How does a small helical protein hold on to a surface that is part grease, part charge and part bare backbone? This site offers aromatic rings, prolines and leucines to cover, charged side chains to accommodate, and loop peptide groups that need hydrogen-bond partners if water is pushed away. Our target is a carboxyltransferase domain-containing protein from Pseudomonadota, and our binder has 81 residues.

Here is the target: MTNPRSDVQWEALAEDAWLLRFGDTIDMAVNARVHDAATLLQALLPEVECVPAYASLLLRFDPMHWLDDRGTFDGHRLRSAIEAALRSAPAHRAAPREMTLPVCYDGADLHEVAAHTQLTTGEVIARHAAATYRVAMLGFAPGFPYLLGLDPALAMPRRSQPRLSVPAGSVAIGGSQTGIYPQALPGGWQLIGRTPVCLFDLAAASPSLLQPGDQVRFRAIDEHEYQQLAASTGRSA

And here is the starting binder: MKKEIIKELIELVLEFFKKLNGNSNEDVYEEFLKKIIKKFKKADSKKAKKFYRQYFDIMFLAALDNYGELKDPLIDYISEV

Backbone model:
């Protein structure tokens, strides 16, 4: 039986924090359940803050909002409210936001990825761009997306000697993951391309372009289009 | 103000990445989480405290998902923010 409610493990981590675990492995189906839950709770029970991760969901709440008639925290009432929200029909769920990011696939490690995976560079590009990715979480650096959905054929070991500075916008593969560096950072992922899109901008109303639960696709572009887009977005510096 | 907090966070992240390349991932994560807690406790505004708590929550979950089980001290850190 694969009933989502029967698979979810509950753990109290603190007086104001509960953890829901949706599975033991990190995969797209488990992560979709995490984000579906977060979306439903955000809509139906907004007093509970949701922090989604790969296979788990952290719930933050104010215990003073969930008292019984004696003034004591009533965890049963809170849990029942959460369970009721999660049982809501799929028609109440919003479709995930979809983003297409342009990528110029001229990364320094593209040929190494092709050689290691026994694919042509064209096949590496085609497979990387064909997938639909999900932002499982943001973390490590502001705006850094942890993406799920990389074609397993493209998996790569980290470089034995990491770069001291990977430029912002770099698109890379590391292990079974792919991602985009929102800032210049040290790193050992294999660089396959670059995007002119700014993933993190302190001046924007929402500094992070991507949010957990977003679906992302990559669109291959040539260097000429890259330069045009970079100039129009102000990234050319 | 937000700019200064983000700058401090980026510096902390750079230090974390440098240490990750030669050390046990779990020990490096623990040190990183402790530094975020320290920033949270030192923050002098509600906005700054909320920012560091939210960031802590994200990084805590990343550690939990990567290791599956954390050492008991790491789990207890959630109560400090």
């Amino acid at each position: 039986m694969t009933n989502p409610r029967s698979d979810v493990q509950w753990e109290a981590l603190a007086e104001d924090a509960w953890l829901l675990r949706f599975g033991d492995t990190i995969d797209m189906a488990v992560n979709a359940r995490v984000h579906d839950a977060a979306t439903l709770l955000q809509a139906l029970l907004p007093e509970v803050e949701c922090v989604p991760a790969y296979a788990s969901l952290l719930l933050r709440f104010d215990p003073m909002h969930w008292l019984d008639d004696r003034g004591t925290f009533d965890g049963h009432r809170l849990r029942s409210a959460i369970e009721a929200a999660l049982r809501s029909a799929p028609a109440h769920r919003a479709a995930p936001r979809e983003m297409t990011l342009p990528v110029c696939y001229d990364g320094a490690d593209l040929h190494e990825v092709a050689a290691h995976t026994q694919l042509t560079t064209g096949e590496v590009i085609a497979r990387h761009a064909a997938a639909t990715y999900r932002v499982a979480m943001l973390g490590f650096a502001p705006g850094f997306p942890y993406l799920l959905g990389l074609d397993p054929a493209l998996a790569m070991p980290r470089r034995s000697q990491p770069r001291l500075s990977v430029p912002a916008g770099s698109v890379a593969i590391g292990g079974s993951q792919t991602g985009i560096y929102p800032q210049a950072l040290p790193g050992g992922w294999q660089l396959i391309g670059r995007t002119p899109v700014c993933l993190f901008d302190l001046a924007a109303a929402s500094p992070s372009l991507l949010q957990p639960g977003d679906q992302v696709r990559f669109r291959a572009i040539d260097e000429h289009e890259y330069q045009q887009l970079a100039a129009s977005t102000g990234r050319s510096a | 103000m937000k700019k200064e907090i983000i700058k401090e966070l980026i510096e902390l992240v750079l230090e974390f990445f440098k240490k990750l390349n030669g050390n046990s991932n779990e020990d490096v994560y623990e040190e990183f989480l402790k530094k975020i807690i320290k920033k949270f406790k030192k923050a002098d505004s509600k906005k700054a405290k909320k920012f560091y708590r939210q960031y802590f929550d994200i990084m805590f979950l990343a550690a939990l998902d990567n290791y599956g089980e954390l050492k008991d001290p790491l789990i207890d850190y959630i109560s400090e923010v």

Every structure and binding outcome here comes from computation, and none from the lab. Each mutant is made from the running best and compared with it.

## Position 16

We begin in the binder's first helix, where Phe16Leu is predicted to be binding-neutral. The phenylalanine rests against the target's Phe140, and so does the leucine. A hydrophobic side chain seems to serve here without being aromatic. We keep the starting design.

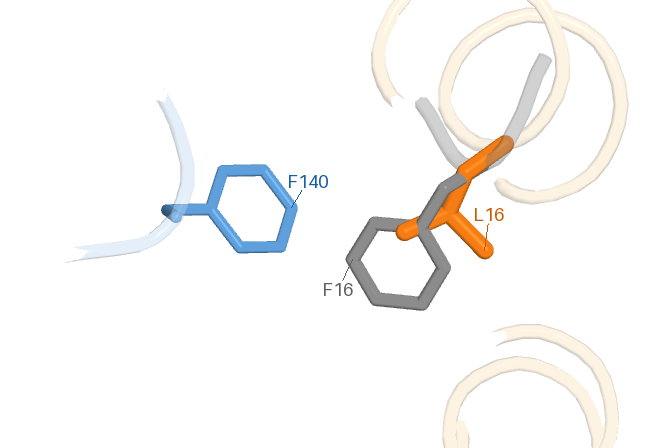
Phe16Leu beside the target's Phe140, with the old side chain gray, the new one orange and target residues blue, as in all the close-ups. Throughout, dashed lines are the polar contacts of just the one model drawn; only those that persist from model to model count as bonds in the text.

## Position 7

For Lys7Asn, predicted binding is likely better than that of the running best. This substitution removes a positive charge from the first helix, but neither residue makes a lasting contact with the target, so the contacts leave the gain unexplained. This mutant becomes the running best.

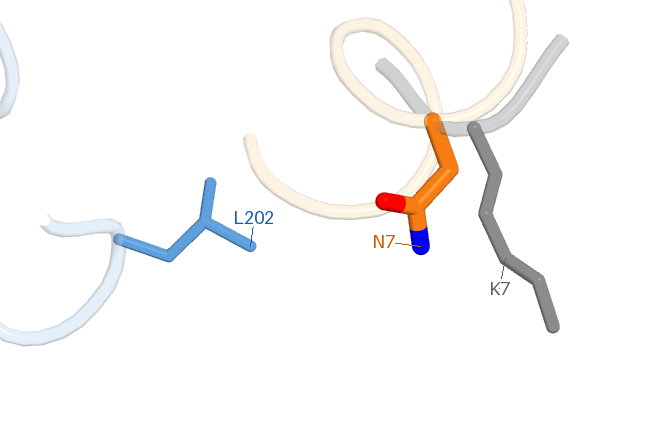
Lys7Asn, shown with the target's Leu202.

## Position 17

With Phe17Pro, modelled binding comes out weaker. The binder's ring lay against the target's Phe140, Pro186 and Gly187, and proline holds none of them. The binder shifts, and its Val13 and Phe16 lose contacts too. Proline lacks the backbone NH that a helix needs, so the cost may reflect both lost packing and a disturbed helix.

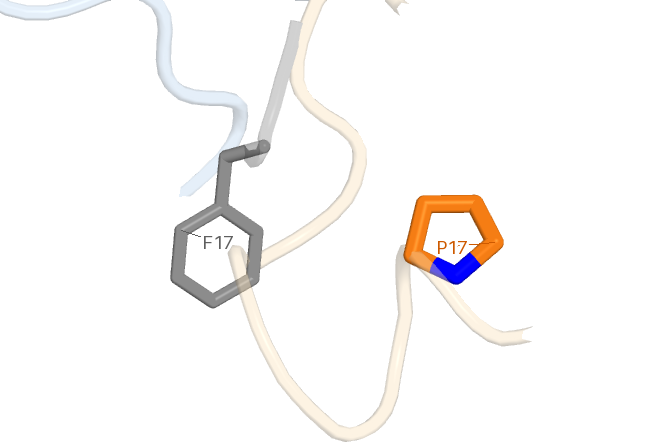
Phe17Pro, with the old binder laid onto the new pose.

## Positions 9, 17 and 65

When you put Leu9Ser + Phe17Met + Asp65Leu into the binder, predicted affinity falls sharply. Ser9 gives up a light touch on the target's Pro142, and Met17 only grazes the target's Phe140. The binder's Asp65 was hydrogen-bonded to the target's Ser56 and to the backbone of Tyr54 and Ala55. Leucine cannot make those bonds and lies against the target's Leu19 in a shifted pose. Losing that polar anchor is a plausible cause, but the three substitutions cannot be separated.

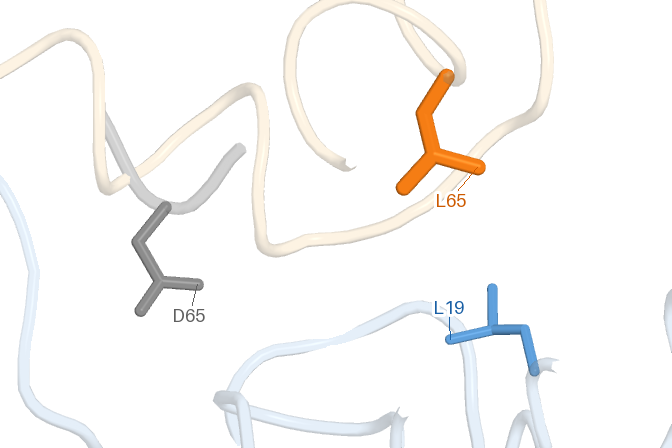
Asp65Leu and the target's Leu19, with the old binder laid onto the new pose.

## Position 64

Leu64Arg, in the third helix, is a predicted step back from the running best. The leucine had no persistent contact. Arginine packs against the target's Leu19 and forms a salt bridge with its Glu11, but also brings a positive charge near its Arg21. Meanwhile, the binder's Lys71 loses its own bridge to that glutamate. The new ion pair may merely replace an old one while adding repulsion.

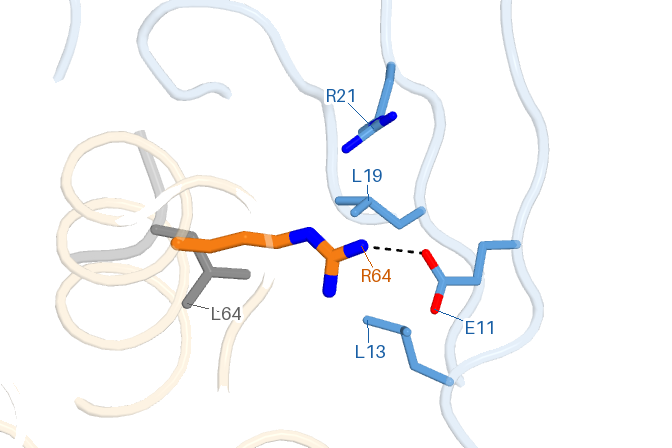
Leu64Arg among the target's Glu11, Leu13, Leu19 and Arg21.

## Positions 6, 10 and 55

Ile6Phe + Ile10Asn + Tyr55Phe makes no real difference to predicted binding. Phe6 covers the same target residues as the isoleucine: Pro142, Phe200 and Leu202. Asn10 turns a faint contact with the target's Gln183 into a hydrogen bond. Phe55, lacking a hydroxyl, trades a hydrogen bond to the backbone of the target's Phe140 for packing against that residue. Gains and losses may cancel, and the running best stays.

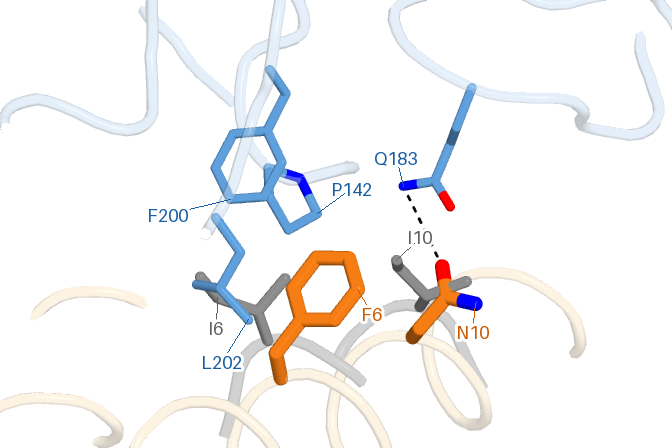
Ile6Phe and Ile10Asn with the target's Pro142, Gln183, Phe200 and Leu202.

## Positions 2, 9 and 79

For Lys2Ile + Leu9Val + Ser79Val, the prediction is likely worse binding than for the running best. Ile2 newly brushes the target's Leu202, Val9 remains marginal near its Phe140 and Pro142, and Val79 settles against its Ala14. Elsewhere, the binder's Val13, Lys71 and Ile75 lose contacts, and its Asp57 approaches the like-charged Glu49 of the target. These small hydrophobic additions apparently do not cover the cost.

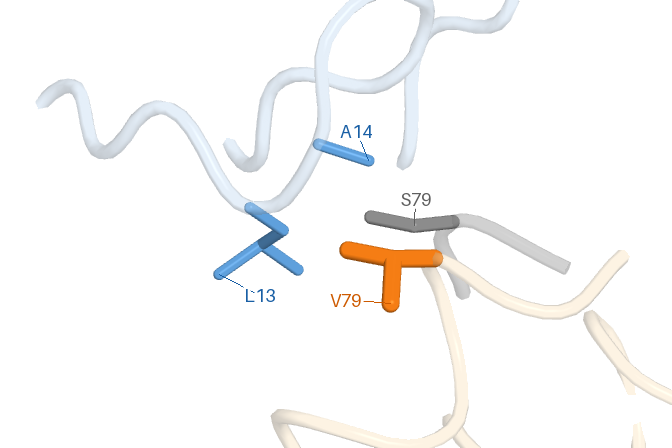
Ser79Val beside the target's Leu13 and Ala14.

## Positions 17, 21 and 61

With Phe17Tyr + Asn21Leu + Leu61Ile, computed binding comes out weaker. Tyr17 hydrogen-bonds to the backbone of the target's Phe140 but leaves its Pro186 and Gly187. Leu21, replacing an asparagine that hardly touched the target, reaches its Gly187, Gly188 and Trp189. Ile61 exchanges the target's Val51 for Leu19.

The pose shifts, however, and the binder's Lys3 and Ile6 let go of the target's Leu202, with Ile6 also leaving Phe200. New contacts at one end of the first helix seem to come at the expense of the other.

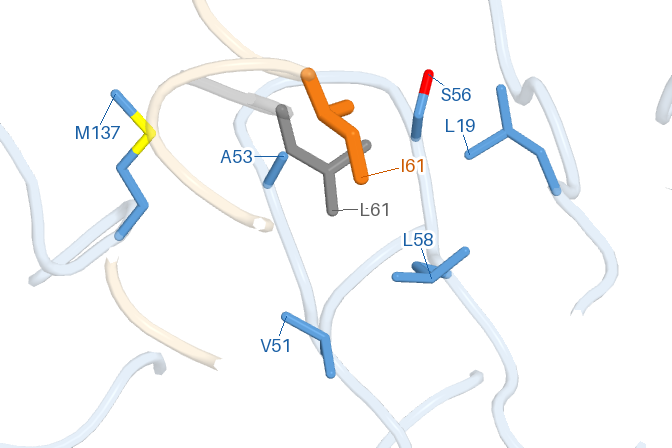
Leu61Ile with the target's Leu19, Val51, Ala53, Ser56, Leu58 and Met137.

## Positions 60, 75 and 81

Put Phe60Trp + Ile75Arg + Val81Leu into the binder, and expected affinity falls. Trp60 meets the target's Leu13 just as phenylalanine did, and Leu81, like valine, scarcely reaches its Arg60. Arg75 abandons packing on the target's Leu13 for a salt bridge with Glu11, which the binder's Lys71 loses. The binder's Ile78 also leaves the target's Leu58. We may again be swapping one ion pair for another, this time giving up hydrophobic cover.

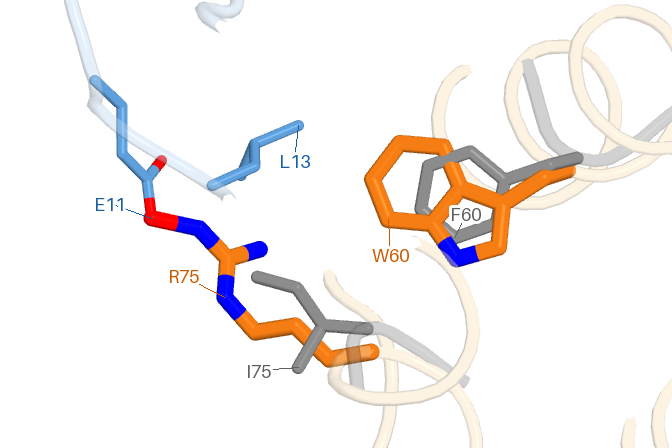
Ile75Arg and Phe60Trp with the target's Glu11 and Leu13.

## Position 55

Tyr55Gln brings no predicted change from the running best, which we keep. The tyrosine's hydrogen bond to the backbone of the target's Phe140 disappears, and glutamine makes only a glancing contact. Because this substitution stands alone, we can infer that the bond is dispensable here. The bridge from the binder's Lys71 to the target's Glu11 goes too, so its loss alone probably cannot explain the earlier setbacks.

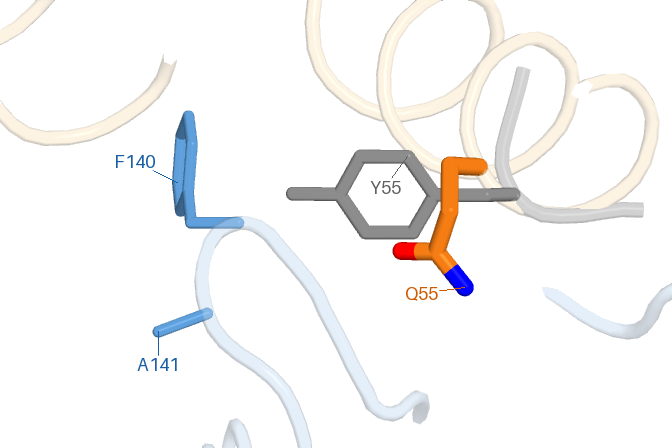
Tyr55Gln near the target's Phe140 and Ala141.

## Positions 17, 54 and 55

Phe17Tyr + Gln54Lys + Tyr55Ile is modelled as binding-neutral and is not carried forward. Tyr17 stays on the target's Phe140 and hydrogen-bonds to its Tyr146, in place of contacts with Pro186 and Gly187. Lys54 swaps a hydrogen bond with the target's Glu49 for packing on Val51, while Ile55 only skims the target's Phe140. So tyrosine can be accommodated at 17, at least in this company.

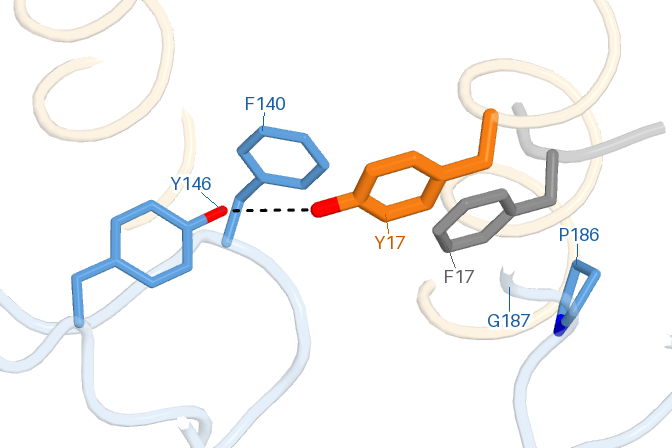
Phe17Tyr with the target's Phe140, Tyr146, Pro186 and Gly187.

## Positions 3, 6 and 57

For Lys3Leu + Ile6Phe + Asp57Trp, predicted binding is likely far worse than that of the running best. Leu3 has less hold on the target's Leu202 than lysine had, while Phe6 keeps its predecessor's partners and adds Gln183. The binder's Asp57 packed against the target's Val51 and Leu58 and formed a salt bridge with Arg60. Tryptophan still touches the last two, but offers the arginine no countercharge. Since Phe6 appeared in a neutral mutant, I suspect position 57, although nothing isolates it.

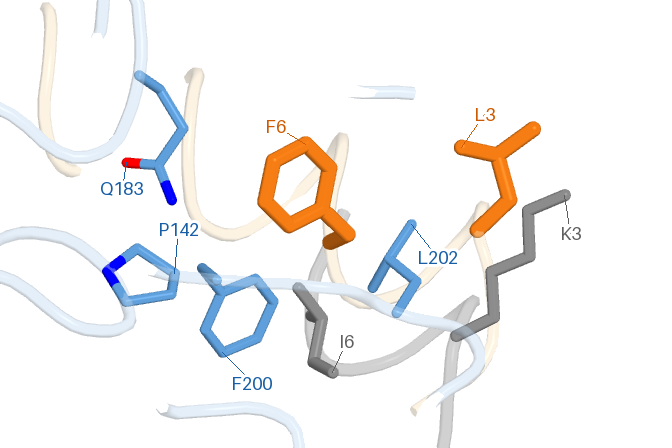
Ile6Phe and Lys3Leu with the target's Pro142, Gln183, Phe200 and Leu202.

## Positions 21, 60 and 67

With Asn21Tyr + Phe60Leu + Tyr67Glu, predicted binding comes out weaker, and the binder adopts a different pose. Tyr21 loses the asparagine's slight contact with the target's Pro162, and Leu60 loses the ring's packing on its Leu13. Binder position 67, in a loop, has no steady partner before or after. With the whole binder repositioned, these contacts cannot tell us which substitution matters.

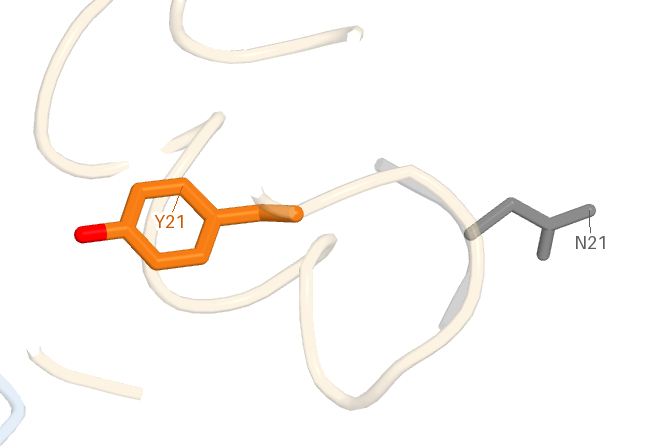
Asn21Tyr, with the old binder laid onto the new pose.

## Position 58

When you put Ile58Leu into the third helix, computed affinity falls. Isoleucine lightly touched the target's Val51, Met137, Leu138 and Gly139, whereas leucine packs more firmly against just Val51 and Leu138. The binder's Ile78 even gains a backbone hydrogen bond to the target's Arg60. The contacts do not explain the loss, a reminder that closer packing need not be better packing.

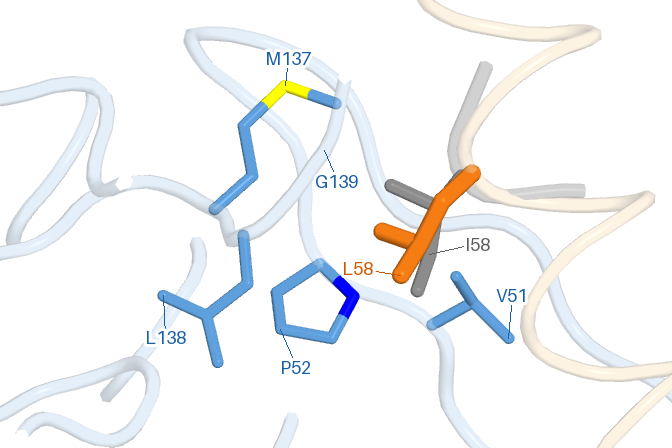
Ile58Leu among the target's Val51, Pro52, Met137, Leu138 and Gly139.

## Positions 47, 58 and 65

Lys47Arg + Ile58Glu + Asp65Glu is a predicted improvement on the running best. Where lysine had no stable partner, Arg47 hydrogen-bonds to the backbone of the target's Leu202 and Ala204. Glu58 packs against the target's Leu138. Glu65 keeps the aspartate's hydrogen bonds and adds both a bond to the backbone of the target's Ser56 and packing on Ala53.

Arginine suits exposed carbonyls, and glutamate's extra methylene may help its carboxylate reach a row of backbone NH groups. The credit is shared, and all three are carried forward.

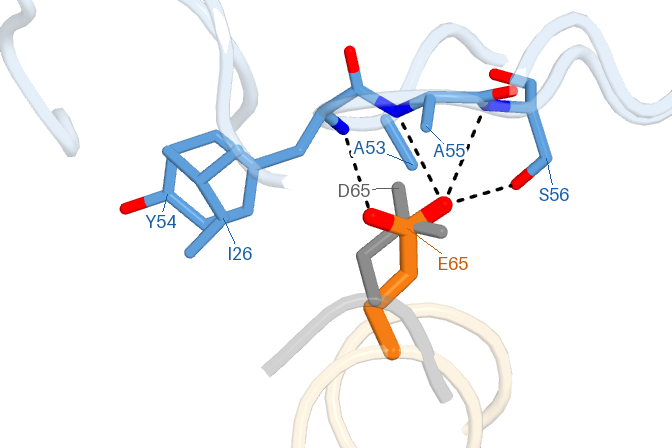
Asp65Glu with the target's Ile26, Ala53, Tyr54, Ala55 and Ser56.

## Positions 14, 54 and 68

Leu14Lys + Gln54Lys + Gly68Pro is a predicted gain for binding. Lys14 rests on the target's Pro186 as leucine did, presumably using its hydrocarbon stem. Gln54 had lost its contact in the running best, and Lys54 just reaches the target's Glu49. Neither glycine nor proline at 68 holds the target, though proline might stiffen the start of the fourth helix. The contacts say little about why this works, but it becomes the running best.

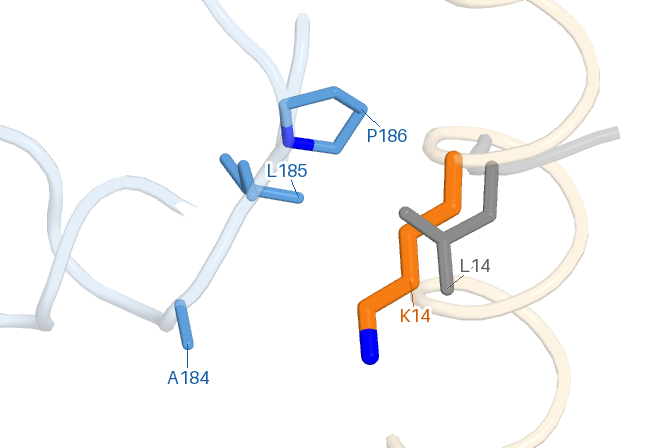
Leu14Lys beside the target's Ala184, Leu185 and Pro186.

## Position 62

For Ala62Met, modelled binding is likely better than that of the running best. Alanine, in the third helix, barely reached the target's Met137. Methionine extends to the target's Gly139, Phe140 and Tyr146, and its flexible, nonpolar chain probably fills space beside those rings that a methyl group left open. The binder's Phe60 also regains contact with the target's Leu13. This gain belongs to a single substitution, and we keep it.

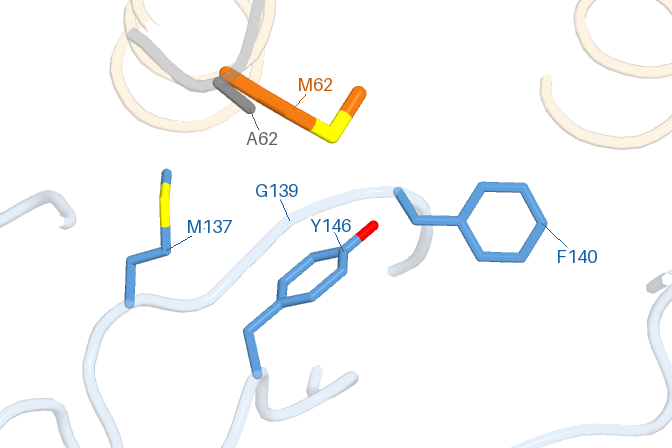
Ala62Met with the target's Met137, Gly139, Phe140 and Tyr146.

## Positions 13, 17 and 79

With Val13Ser + Phe17Leu + Ser79Asn, predicted binding comes out weaker. Val13 touched the target's Phe140, Ala141 and Leu185, and serine keeps only Ala141. Leu17 retains the target's Phe140 and Pro186 and picks up Leu185, but loses Pro162 and Gly187. Asn79 makes only faint contacts, as serine did. The binder's Arg47 also loses its bond to the target's Leu202. Thinner hydrophobic cover along the first helix is a reasonable, though unisolated, explanation.

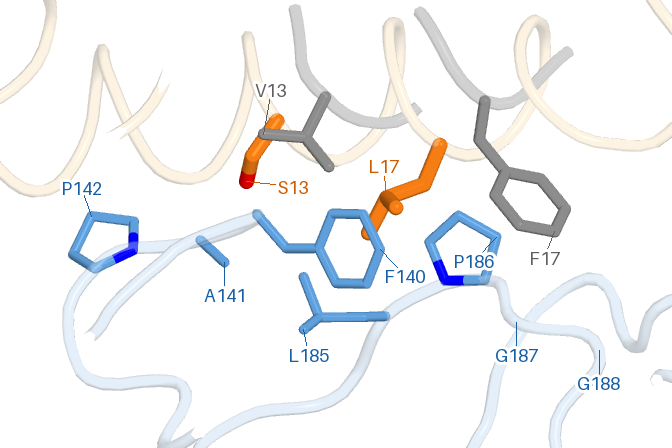
Phe17Leu and Val13Ser with the target's Phe140, Ala141, Pro142, Leu185, Pro186, Gly187 and Gly188.

## What this target wants

The best design overall carries Lys7Asn + Leu14Lys + Lys47Arg + Gln54Lys + Ile58Glu + Ala62Met + Asp65Glu + Gly68Pro. It is predicted to bind far better than the starting design, with a confidently modelled interface.

Here is its sequence: MKKEIINELIELVKEFFKKLNGNSNEDVYEEFLKKIIKKFKKADSKRAKKFYRKYFDEMFLMALENYPELKDPLIDYISEV

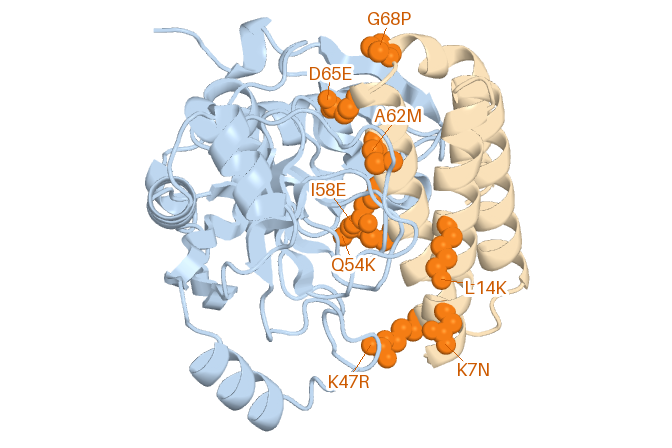
The whole final complex, with the target pale blue, the binder pale orange and side chains that differ from the start as orange spheres.

The predictions favor nonpolar cover around the target's Phe140, supplied by the binder's Val13, Met59, an aromatic ring at 17 and methionine at 62. The binder's Ile6 and Phe51 cover the target's Pro142 and Phe200, while its Phe60, Leu61, Ile75 and Ile78 cover the strand face bearing Leu13, Val51 and Leu58.

They also favor well-placed polar anchors, though the evidence comes from combined substitutions: a carboxylate at binder position 65 for the target's Tyr54 to Ser56, an aspartate at 57 for its Arg60, and an arginine at 47 for its backbone at Leu202 and Ala204. Binder positions 16 and 55 appear forgiving.

The predictions argue against proline at binder position 17, leucine at 58 and arginine at 64. More tentatively, they discourage replacing the acids at 57 and 65 with hydrophobic residues, thinning the first helix's nonpolar face, or adding a salt bridge that only displaces another.